# Substitutions in a minibinder against an ArsR/SmtB family transcription factor

The binder covers a mostly helical surface of its target, together with the neighbouring strands and loops. Positively charged arginines and lysines lie there among small side chains and exposed hydrophobic groups. The target is a metalloregulator of the ArsR/SmtB transcription factor family from Gammaproteobacteria, and the binder is a 93-residue minibinder. All structures and outcomes described here are computed, and none has been measured experimentally.

Target sequence: MSPLSFYKCLADDTRLKILLLLVTHKSLCVCDLIDALSLSQPKISRHLADLRKCNVVEAQRQGKWMYYQLHTGLPEWAQRVLKTTEQANQDYMQEAYNRLEHAMSNNCQETSS

Starting binder sequence: SKKLGEEEGRKALNRLLFFAFSEMVERGPEAFTIKNVVRAADKVLEEMSKLISKSLLEKYFEEIVEQFAELGKDEEQEKARKELRKLRKKYLQ

Backbone model:
């Protein structure tokens, strides 16, 4: 992965916030991301597809649910960029962190059998 | 055989939308053509038509159109809405 393609992938407000949420959490489902970012499911889905194409996130199926995490092949320098960005810009993420904490305590129930 | 009421119909719709959008993410952004978006919406409407009354499906139809149109780029969404709305004749006439 070149530095340029990595930074082009980050150059979107929603994609950046998704990546910073995945830095602070190991894996998240789509409903967590919807709640944290207060966006519609199709908008989150579009951005997740873009992030998968640039090889910065990967998906794993766990039962009925799809979970997303940072791609295991992400270079260590790119991981450090994301981590440093998150550490230095927690105000940028504060609303998303607050919503995510609240949503995870209420659980995602739409796919229970 | 037995049609779902409003509460269970809403839950079924949410589950089908979640599954449909997760499949689109797996296929990648190049699969987000208007043709494929309409095909995905058609599958959701077909399943819902088996589960809920036409009256209740009428209430969800525009929501389904808007949700699938939002998968596309902003400049393509109105064209997608027009194609998606053609599904009305298939399920609600």
């Amino acid at each position: 992965m070149s530095p340029l393609s990595f930074y082009k992938c980050l150059a979107d407000d929603t994609r950046l916030k998704i990546l910073l949420l995945l830095v602070t959490h190991k894996s998240l489902c789509v409903c967590d991301l919807i709640d944290a970012l207060s966006l519609s499911q199709p908008k989150i889905s579009r951005h997740l597809a873009d992030l998968r194409k640039c090889n910065v996130v990967e998906a794993q199926r766990q039962g009925k649910w799809m979970y997303y995490q940072l791609h295991t092949g992400l270079p260590e320098w790119a991981q450090r960029v994301l981590k440093t960005t998150e550490q230095a810009n927690q105000d940028y993420m504060q609303e998303a962190y607050n919503r995510l904490e609240h949503a995870m305590s209420n659980n995602c129930q739409e796919t229970s059998s | 055989s037995k049609k779902l009421g409003e509460e269970e119909g809403r839950k079924a719709l949410n589950r089908l939308l979640f599954f449909a959008f997760s499949e689109m993410v797996e296929r990648g952004p190049e699969a987000f053509t208007i043709k494929n978006v309409v095909r995905a919406a058609d599958k959701v409407l077909e399943e819902m038509s088996k589960l809920i009354s036409k009256s209740l499906l009428e209430k969800y139809f525009e929501e389904i159109v808007e949700q699938f149109a939002e998968l596309g780029k902003d400049e393509e969404q109105e064209k997608a809405r027009k194609e998606l709305r053609k599904l009305r004749k298939k399920y609600l006439q």

In the starting model, the binder meets the target through Phe21, Val25 and Glu26 in helix 1, through Pro29, Glu30 and Phe32 in the following loop, and through Glu70 and Leu71 in helix 3. Each variant makes one substitution in the current lead, the best design so far, and is compared with it.

1. F18A yields a binder predicted to grip the target about as firmly as the starting design. Phe18, in binder helix 1, only grazes the target's Val30, Cys31, Gln41 and Lys64, and alanine keeps a faint contact with Gln41. Elsewhere some contacts form and others break. The phenyl ring apparently contributes little, and the starting design remains the current lead.

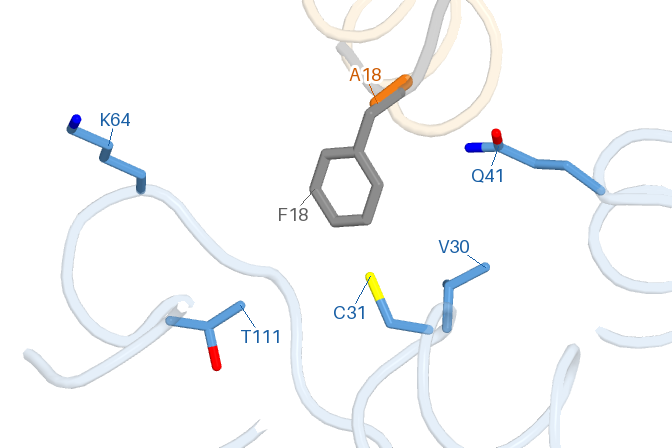
F18A, with the old side chain in gray, the new one in orange, and target residues including Val30, Cys31, Gln41 and Lys64 in blue. The close-ups each come from a single predicted structure, whose polar contacts are dashed; the description keeps to bonds found in a majority of the models.

2. If Q67F is tested, it is expected to come out far behind the current lead. Gln67, in binder helix 3, makes only glancing contact with target Pro42. The phenylalanine variant cannot be placed reliably on the target, so its contacts offer no explanation.

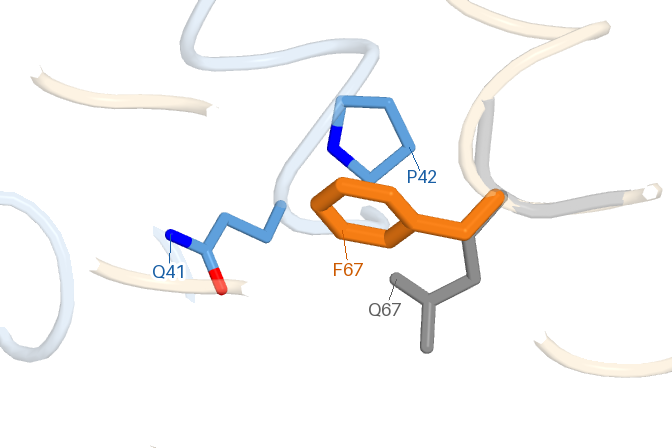
Q67F, superimposed on the earlier design's pose, beside target Gln41 and Pro42.

3. The interface after F32H is predicted to be much less stable. Phe32, in the binder loop, rests against the target's Arg46 and Ala49, whereas histidine scarcely reaches them. The smaller, more polar ring is probably a poor partner for the alanine methyl group and the arginine's hydrocarbon stem. New contacts made by binder Phe18 do not compensate.

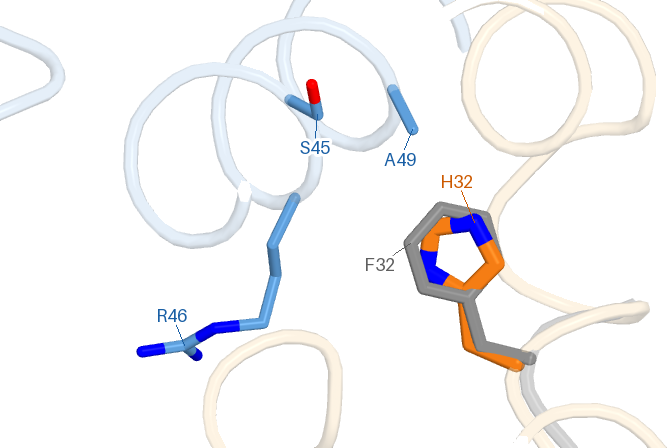
F32H with target Ser45, Arg46 and Ala49.

4. E26D, applied to this binder, gives looser predicted binding. Glu26, in helix 1, forms a salt bridge with target Arg61, lies against Met66 and hydrogen-bonds through its backbone to Arg52. Aspartate exchanges these for a salt bridge with target Arg52. Because the charge is unchanged, the shorter reach is the likely cause.

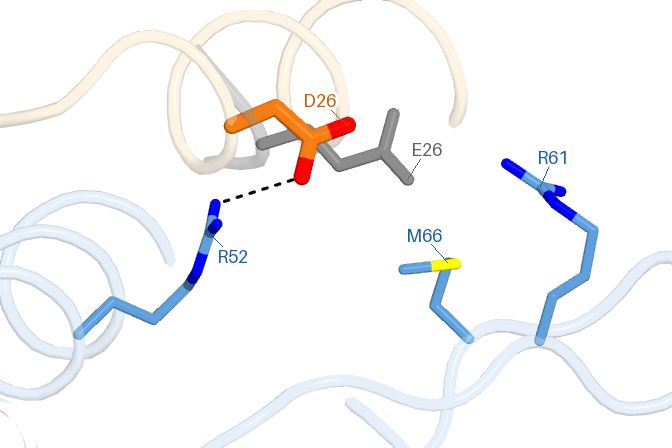
E26D with target Arg52, Arg61 and Met66.

5. E70H yields a binder that, as modelled, holds the target less firmly than the current lead. Glu70, in helix 3, hydrogen-bonds to target Ser40 and sits against Pro42. Histidine preserves the proline contact but loses the hydrogen bond, suggesting that the carboxylate is a useful acceptor here.

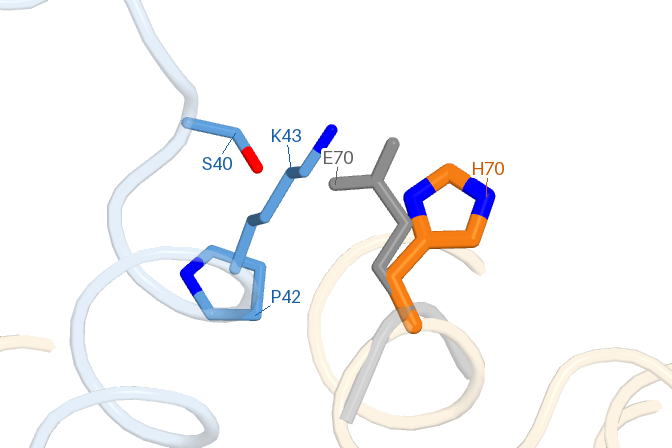
E70H beside target Ser40, Pro42 and Lys43.

6. P29W is expected to finish far behind the current lead. Pro29, in the binder loop, fits against the target's Ala49 and Lys53, while tryptophan keeps only the lysine contact. Binder Glu30 also loses its salt bridge to target Lys53, and binder Leu71 its backbone hydrogen bond to target Arg46. Compact, rigid proline may hold the loop in a shape that a bulky indole disturbs.

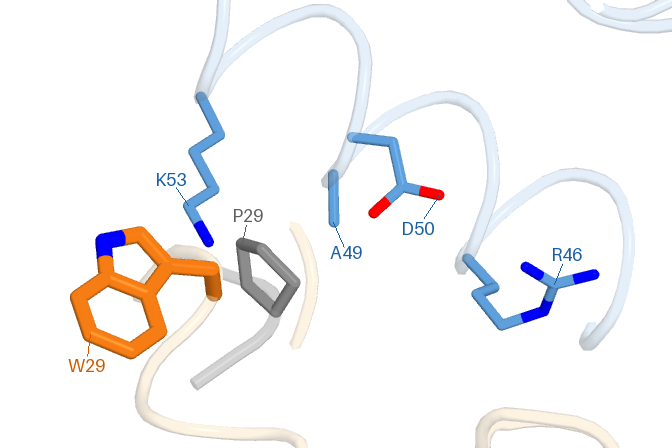
P29W with target Arg46, Ala49, Asp50 and Lys53.

7. The modelled interface after F18Y is more stable. Where binder Phe18 only brushes the surface, tyrosine lies against target Trp65 and hydrogen-bonds to the backbone of target Met66. Binder Gln67 also settles against target Pro42. The added hydroxyl probably anchors a loosely held ring, which fits the small effect of removing that ring in variant 1. F18Y is carried forward in the new lead.

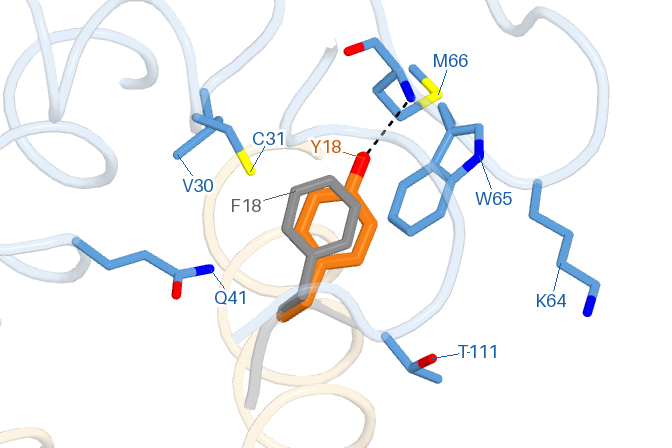
F18Y among target residues including Val30, Lys64, Trp65 and Met66.

8. Y60F, applied to this lead, yields a binder of equivalent predicted strength. Neither residue makes lasting contact with the target from this position in binder helix 3, so the hydroxyl seems to have no role at the interface. The substitution is not kept.

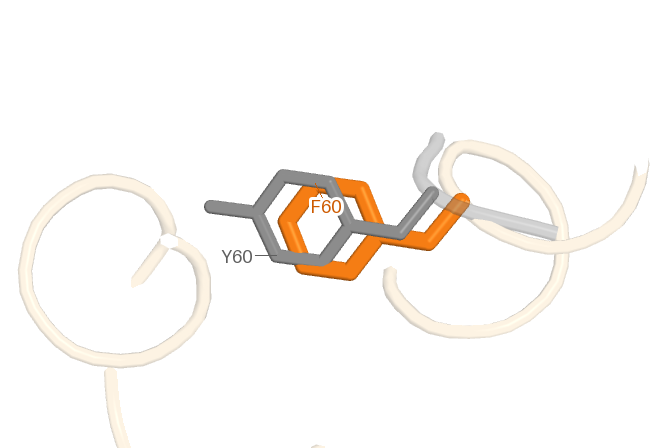
Y60F, with no target residue near enough to be drawn.

9. P29W, now made alongside Tyr18, yields a binder predicted to grip far less firmly than the current lead. Tryptophan again keeps proline's contact with target Lys53 but gives up Ala49. The salt bridge from binder Glu30 disappears, as does the contact of binder Gln67 with target Pro42. Better anchoring in helix 1 evidently does not offset this change in the loop.

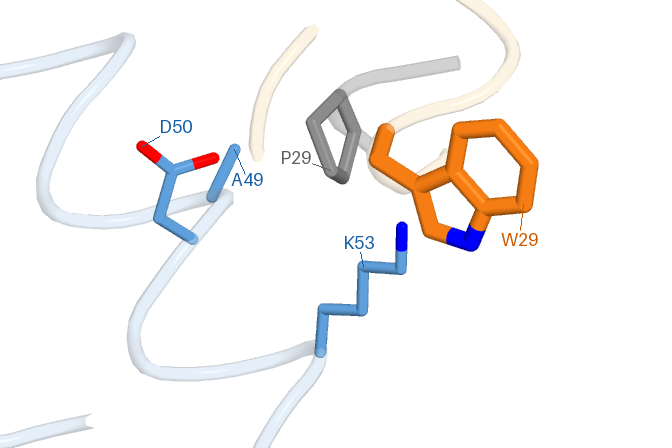
P29W with target Ala49, Asp50 and Lys53.

10. If K11R is tested, it is expected to come out level with the current lead. Both side chains are positively charged, and neither engages the target consistently from this part of binder helix 1. Lys11 stays.

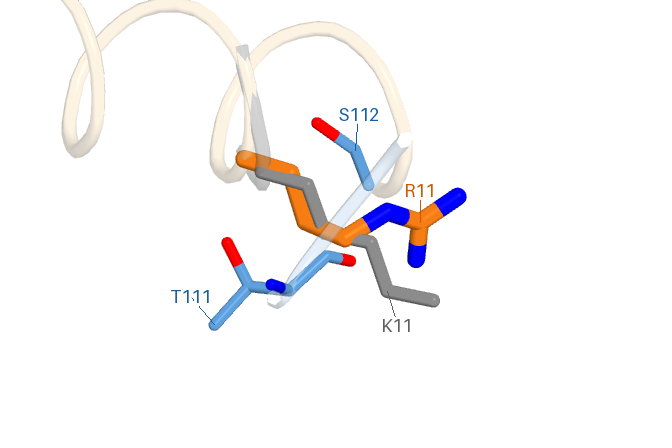
K11R with target Thr111 and Ser112.

11. The interface after R15K is computed to be about as stable as before. Arg15, in binder helix 1, lightly touches target Thr111, whereas lysine lies near target Lys64. Like charges repel, but these flexible side chains may have enough freedom to limit the cost. The lead is unchanged.

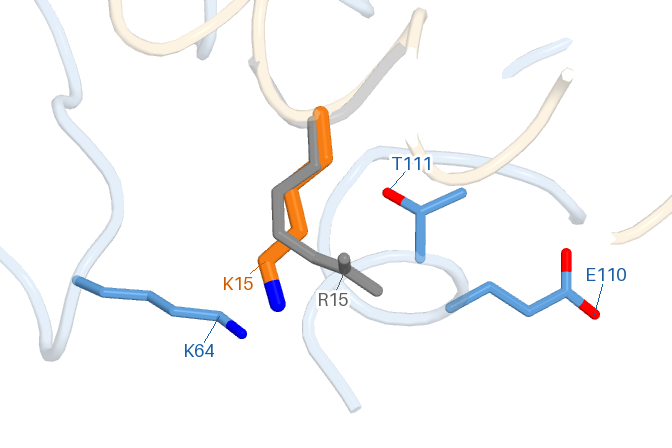
R15K with target Lys64, Glu110 and Thr111.

12. E26L yields a tighter binder in the prediction. In the current lead, binder Glu26 no longer shows its original salt bridge and only skims the target's Arg52 and Met66. Leucine packs against Met66 and restores the backbone hydrogen bond to Arg52. Since aspartate loses both interactions in variant 4, they appear to matter more than a negative charge, and a nonpolar side chain is a natural neighbour for methionine. E26L joins F18Y in the lead.

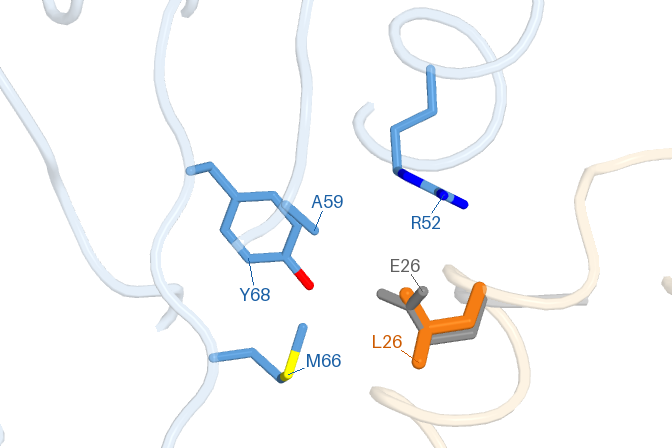
E26L with target Arg52, Ala59, Met66 and Tyr68.

13. L71A yields a binder predicted to hold the target more firmly than the current lead. In helix 3, alanine gives up leucine's contact with target Pro42 but retains the backbone hydrogen bond to Arg46. The binder's Phe21 and Phe32 now both reach target Ser45, although its Glu30 loses the salt bridge to target Lys53. Removing bulk may let the aromatic rings seat more closely. L71A is carried forward.

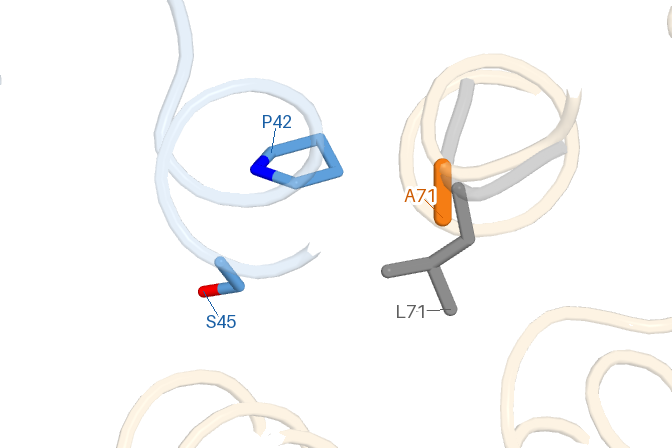
L71A beside target Pro42 and Ser45.

14. G72V is expected to finish level with the current lead. At this binder loop position, glycine and valine alike make only marginal contact with target Arg46. A salt bridge appears between binder Asp74 and target Lys43 without evident benefit, and Gly72 is retained.

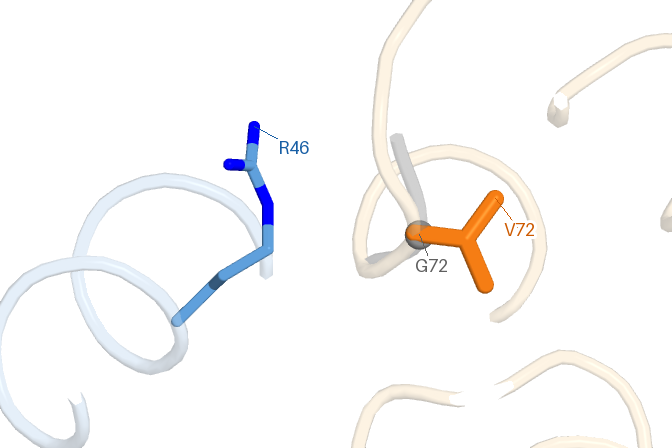
G72V beside target Arg46.

15. The predicted interface after F32D is much less stable. Binder Phe32 covers the target's Ser45, Arg46 and Ala49, while aspartate makes no persistent contact, despite the arginine's opposite charge. Binder Asp74 pairs with that arginine instead, which does not repair the loss. As with histidine, the missing feature is probably a broad nonpolar face.

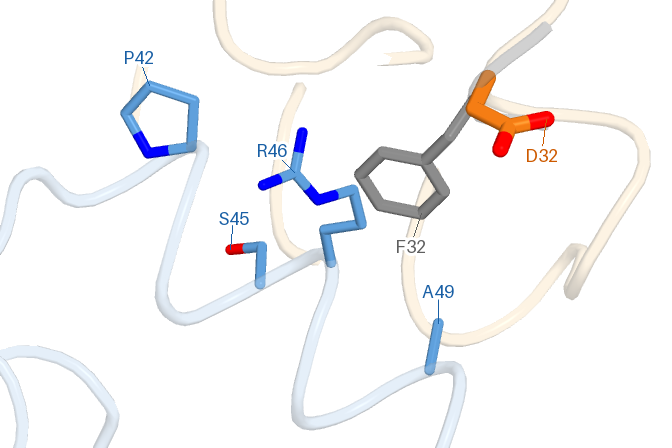
F32D with target Pro42, Ser45, Arg46 and Ala49.

16. V25L, applied to the current lead, gives looser computed binding. Leucine keeps valine's contacts from helix 1 to the target's Ser45, Leu48 and Tyr68, and the backbone hydrogen bond to Arg52. The losses occur nearby: binder Tyr18 no longer rests on target Val30, nor binder Phe21 on target Ser45. The larger side chain may act as a wedge that lifts its neighbours from the surface.

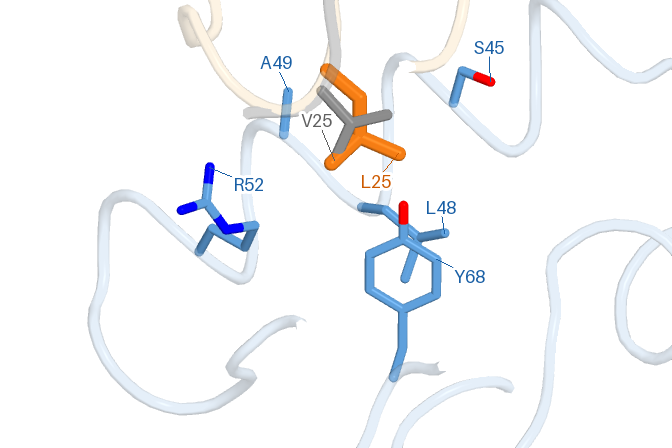
V25L among target Ser45, Leu48, Ala49, Arg52 and Tyr68.

17. A71M yields a binder with a weaker predicted grip than the current lead. Methionine reaches the target's Pro42 and Ser45 but forfeits alanine's backbone hydrogen bond to Arg46. Binder Val25 gains contact with target Ala49, yet the binder's Phe21 and Phe32 both lose target Ser45. Together with variant 13, this suggests that a large residue at position 71 competes with the rings for space.

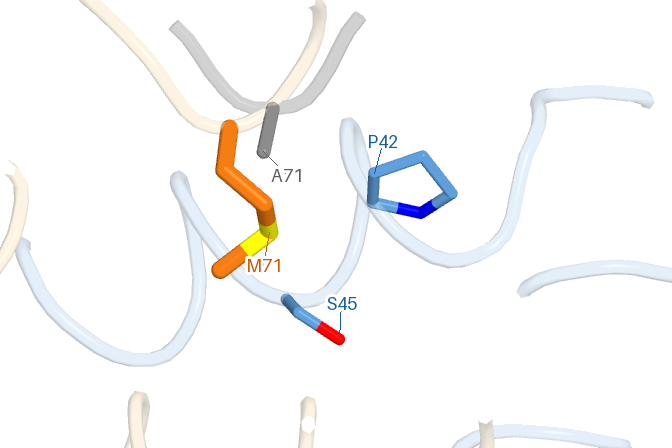
A71M beside target Pro42 and Ser45.

18. If L17F is tested, it is expected to come out even with the current lead. Either residue merely grazes target Gln41 from binder helix 1, so the ring finds no new surface. Binder Phe21 loses its contact with target Ser45 at no clear cost, implying that this contact alone is not decisive. Leu17 stays.

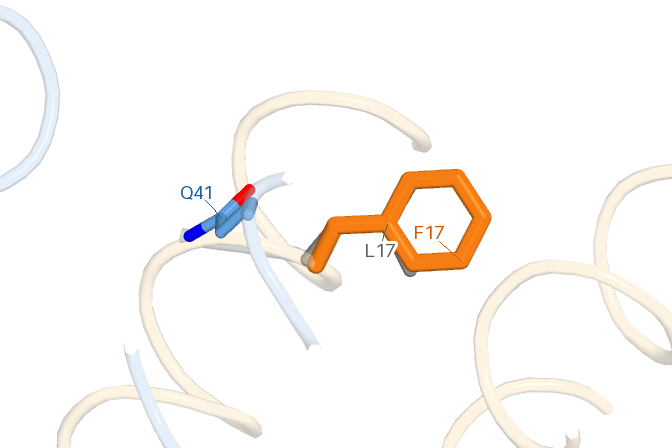
L17F beside target Gln41.

19. The modelled interface after F19N is about as stable as before. Phe19, in binder helix 1, has only a faint contact with target Lys64, and asparagine has none that persists. The position appears peripheral, and the substitution is not adopted.

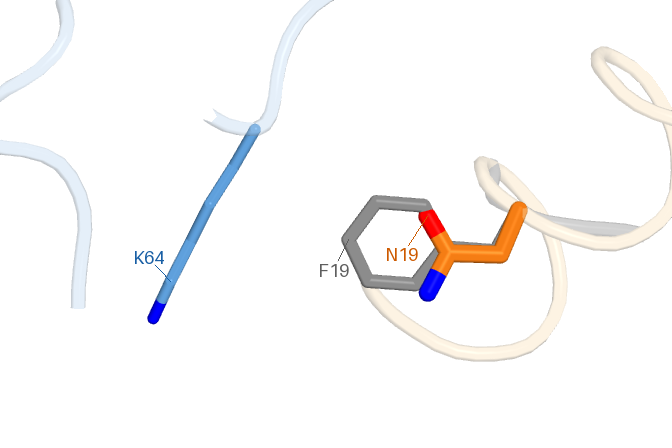
F19N with target Lys64.

The best design overall combines F18Y, E26L and L71A. It is predicted to bind far better than the starting design, and its interface is modelled with confidence.

Final binder sequence: SKKLGEEEGRKALNRLLYFAFSEMVLRGPEAFTIKNVVRAADKVLEEMSKLISKSLLEKYFEEIVEQFAEAGKDEEQEKARKELRKLRKKYLQ

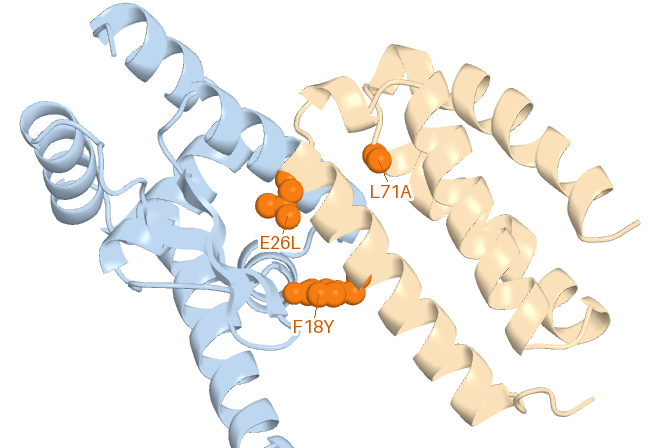
The final complex, with the target in pale blue, the binder in pale orange, and the side chains changed by F18Y, E26L and L71A as orange spheres.

Against this target, the predictions favor a closely fitted, largely nonpolar binder surface secured by well-placed hydrogen bonds. In helix 1, position 18 is best served by tyrosine, which lies against the target's Val30 and Trp65 and bonds to its Met66 backbone. Binder Phe21, never itself varied, covers the target's Gln41, Pro42 and Ser45. Position 25 favors compact valine against target Leu48 and Tyr68, and position 26 favors leucine against target Met66, with the backbone at both positions bonding to target Arg52.

In the binder loop, the models favor proline at 29 and phenylalanine at 32, both against target Ala49. In helix 3, they favor glutamate at 70 to accept a hydrogen bond from target Ser40, and a small residue at 71 whose backbone can bond to target Arg46.

The predictions argue against added bulk at binder positions 25, 29 and 71, aspartate at 26, polar or charged replacements at 32, phenylalanine at 67 and histidine at 70. The substitutions tried at 11, 15, 17, 19, 60 and 72 make little difference. Although this target surface is rich in positive charge, new salt bridges do not reliably improve predicted binding, and close fit appears to count for more.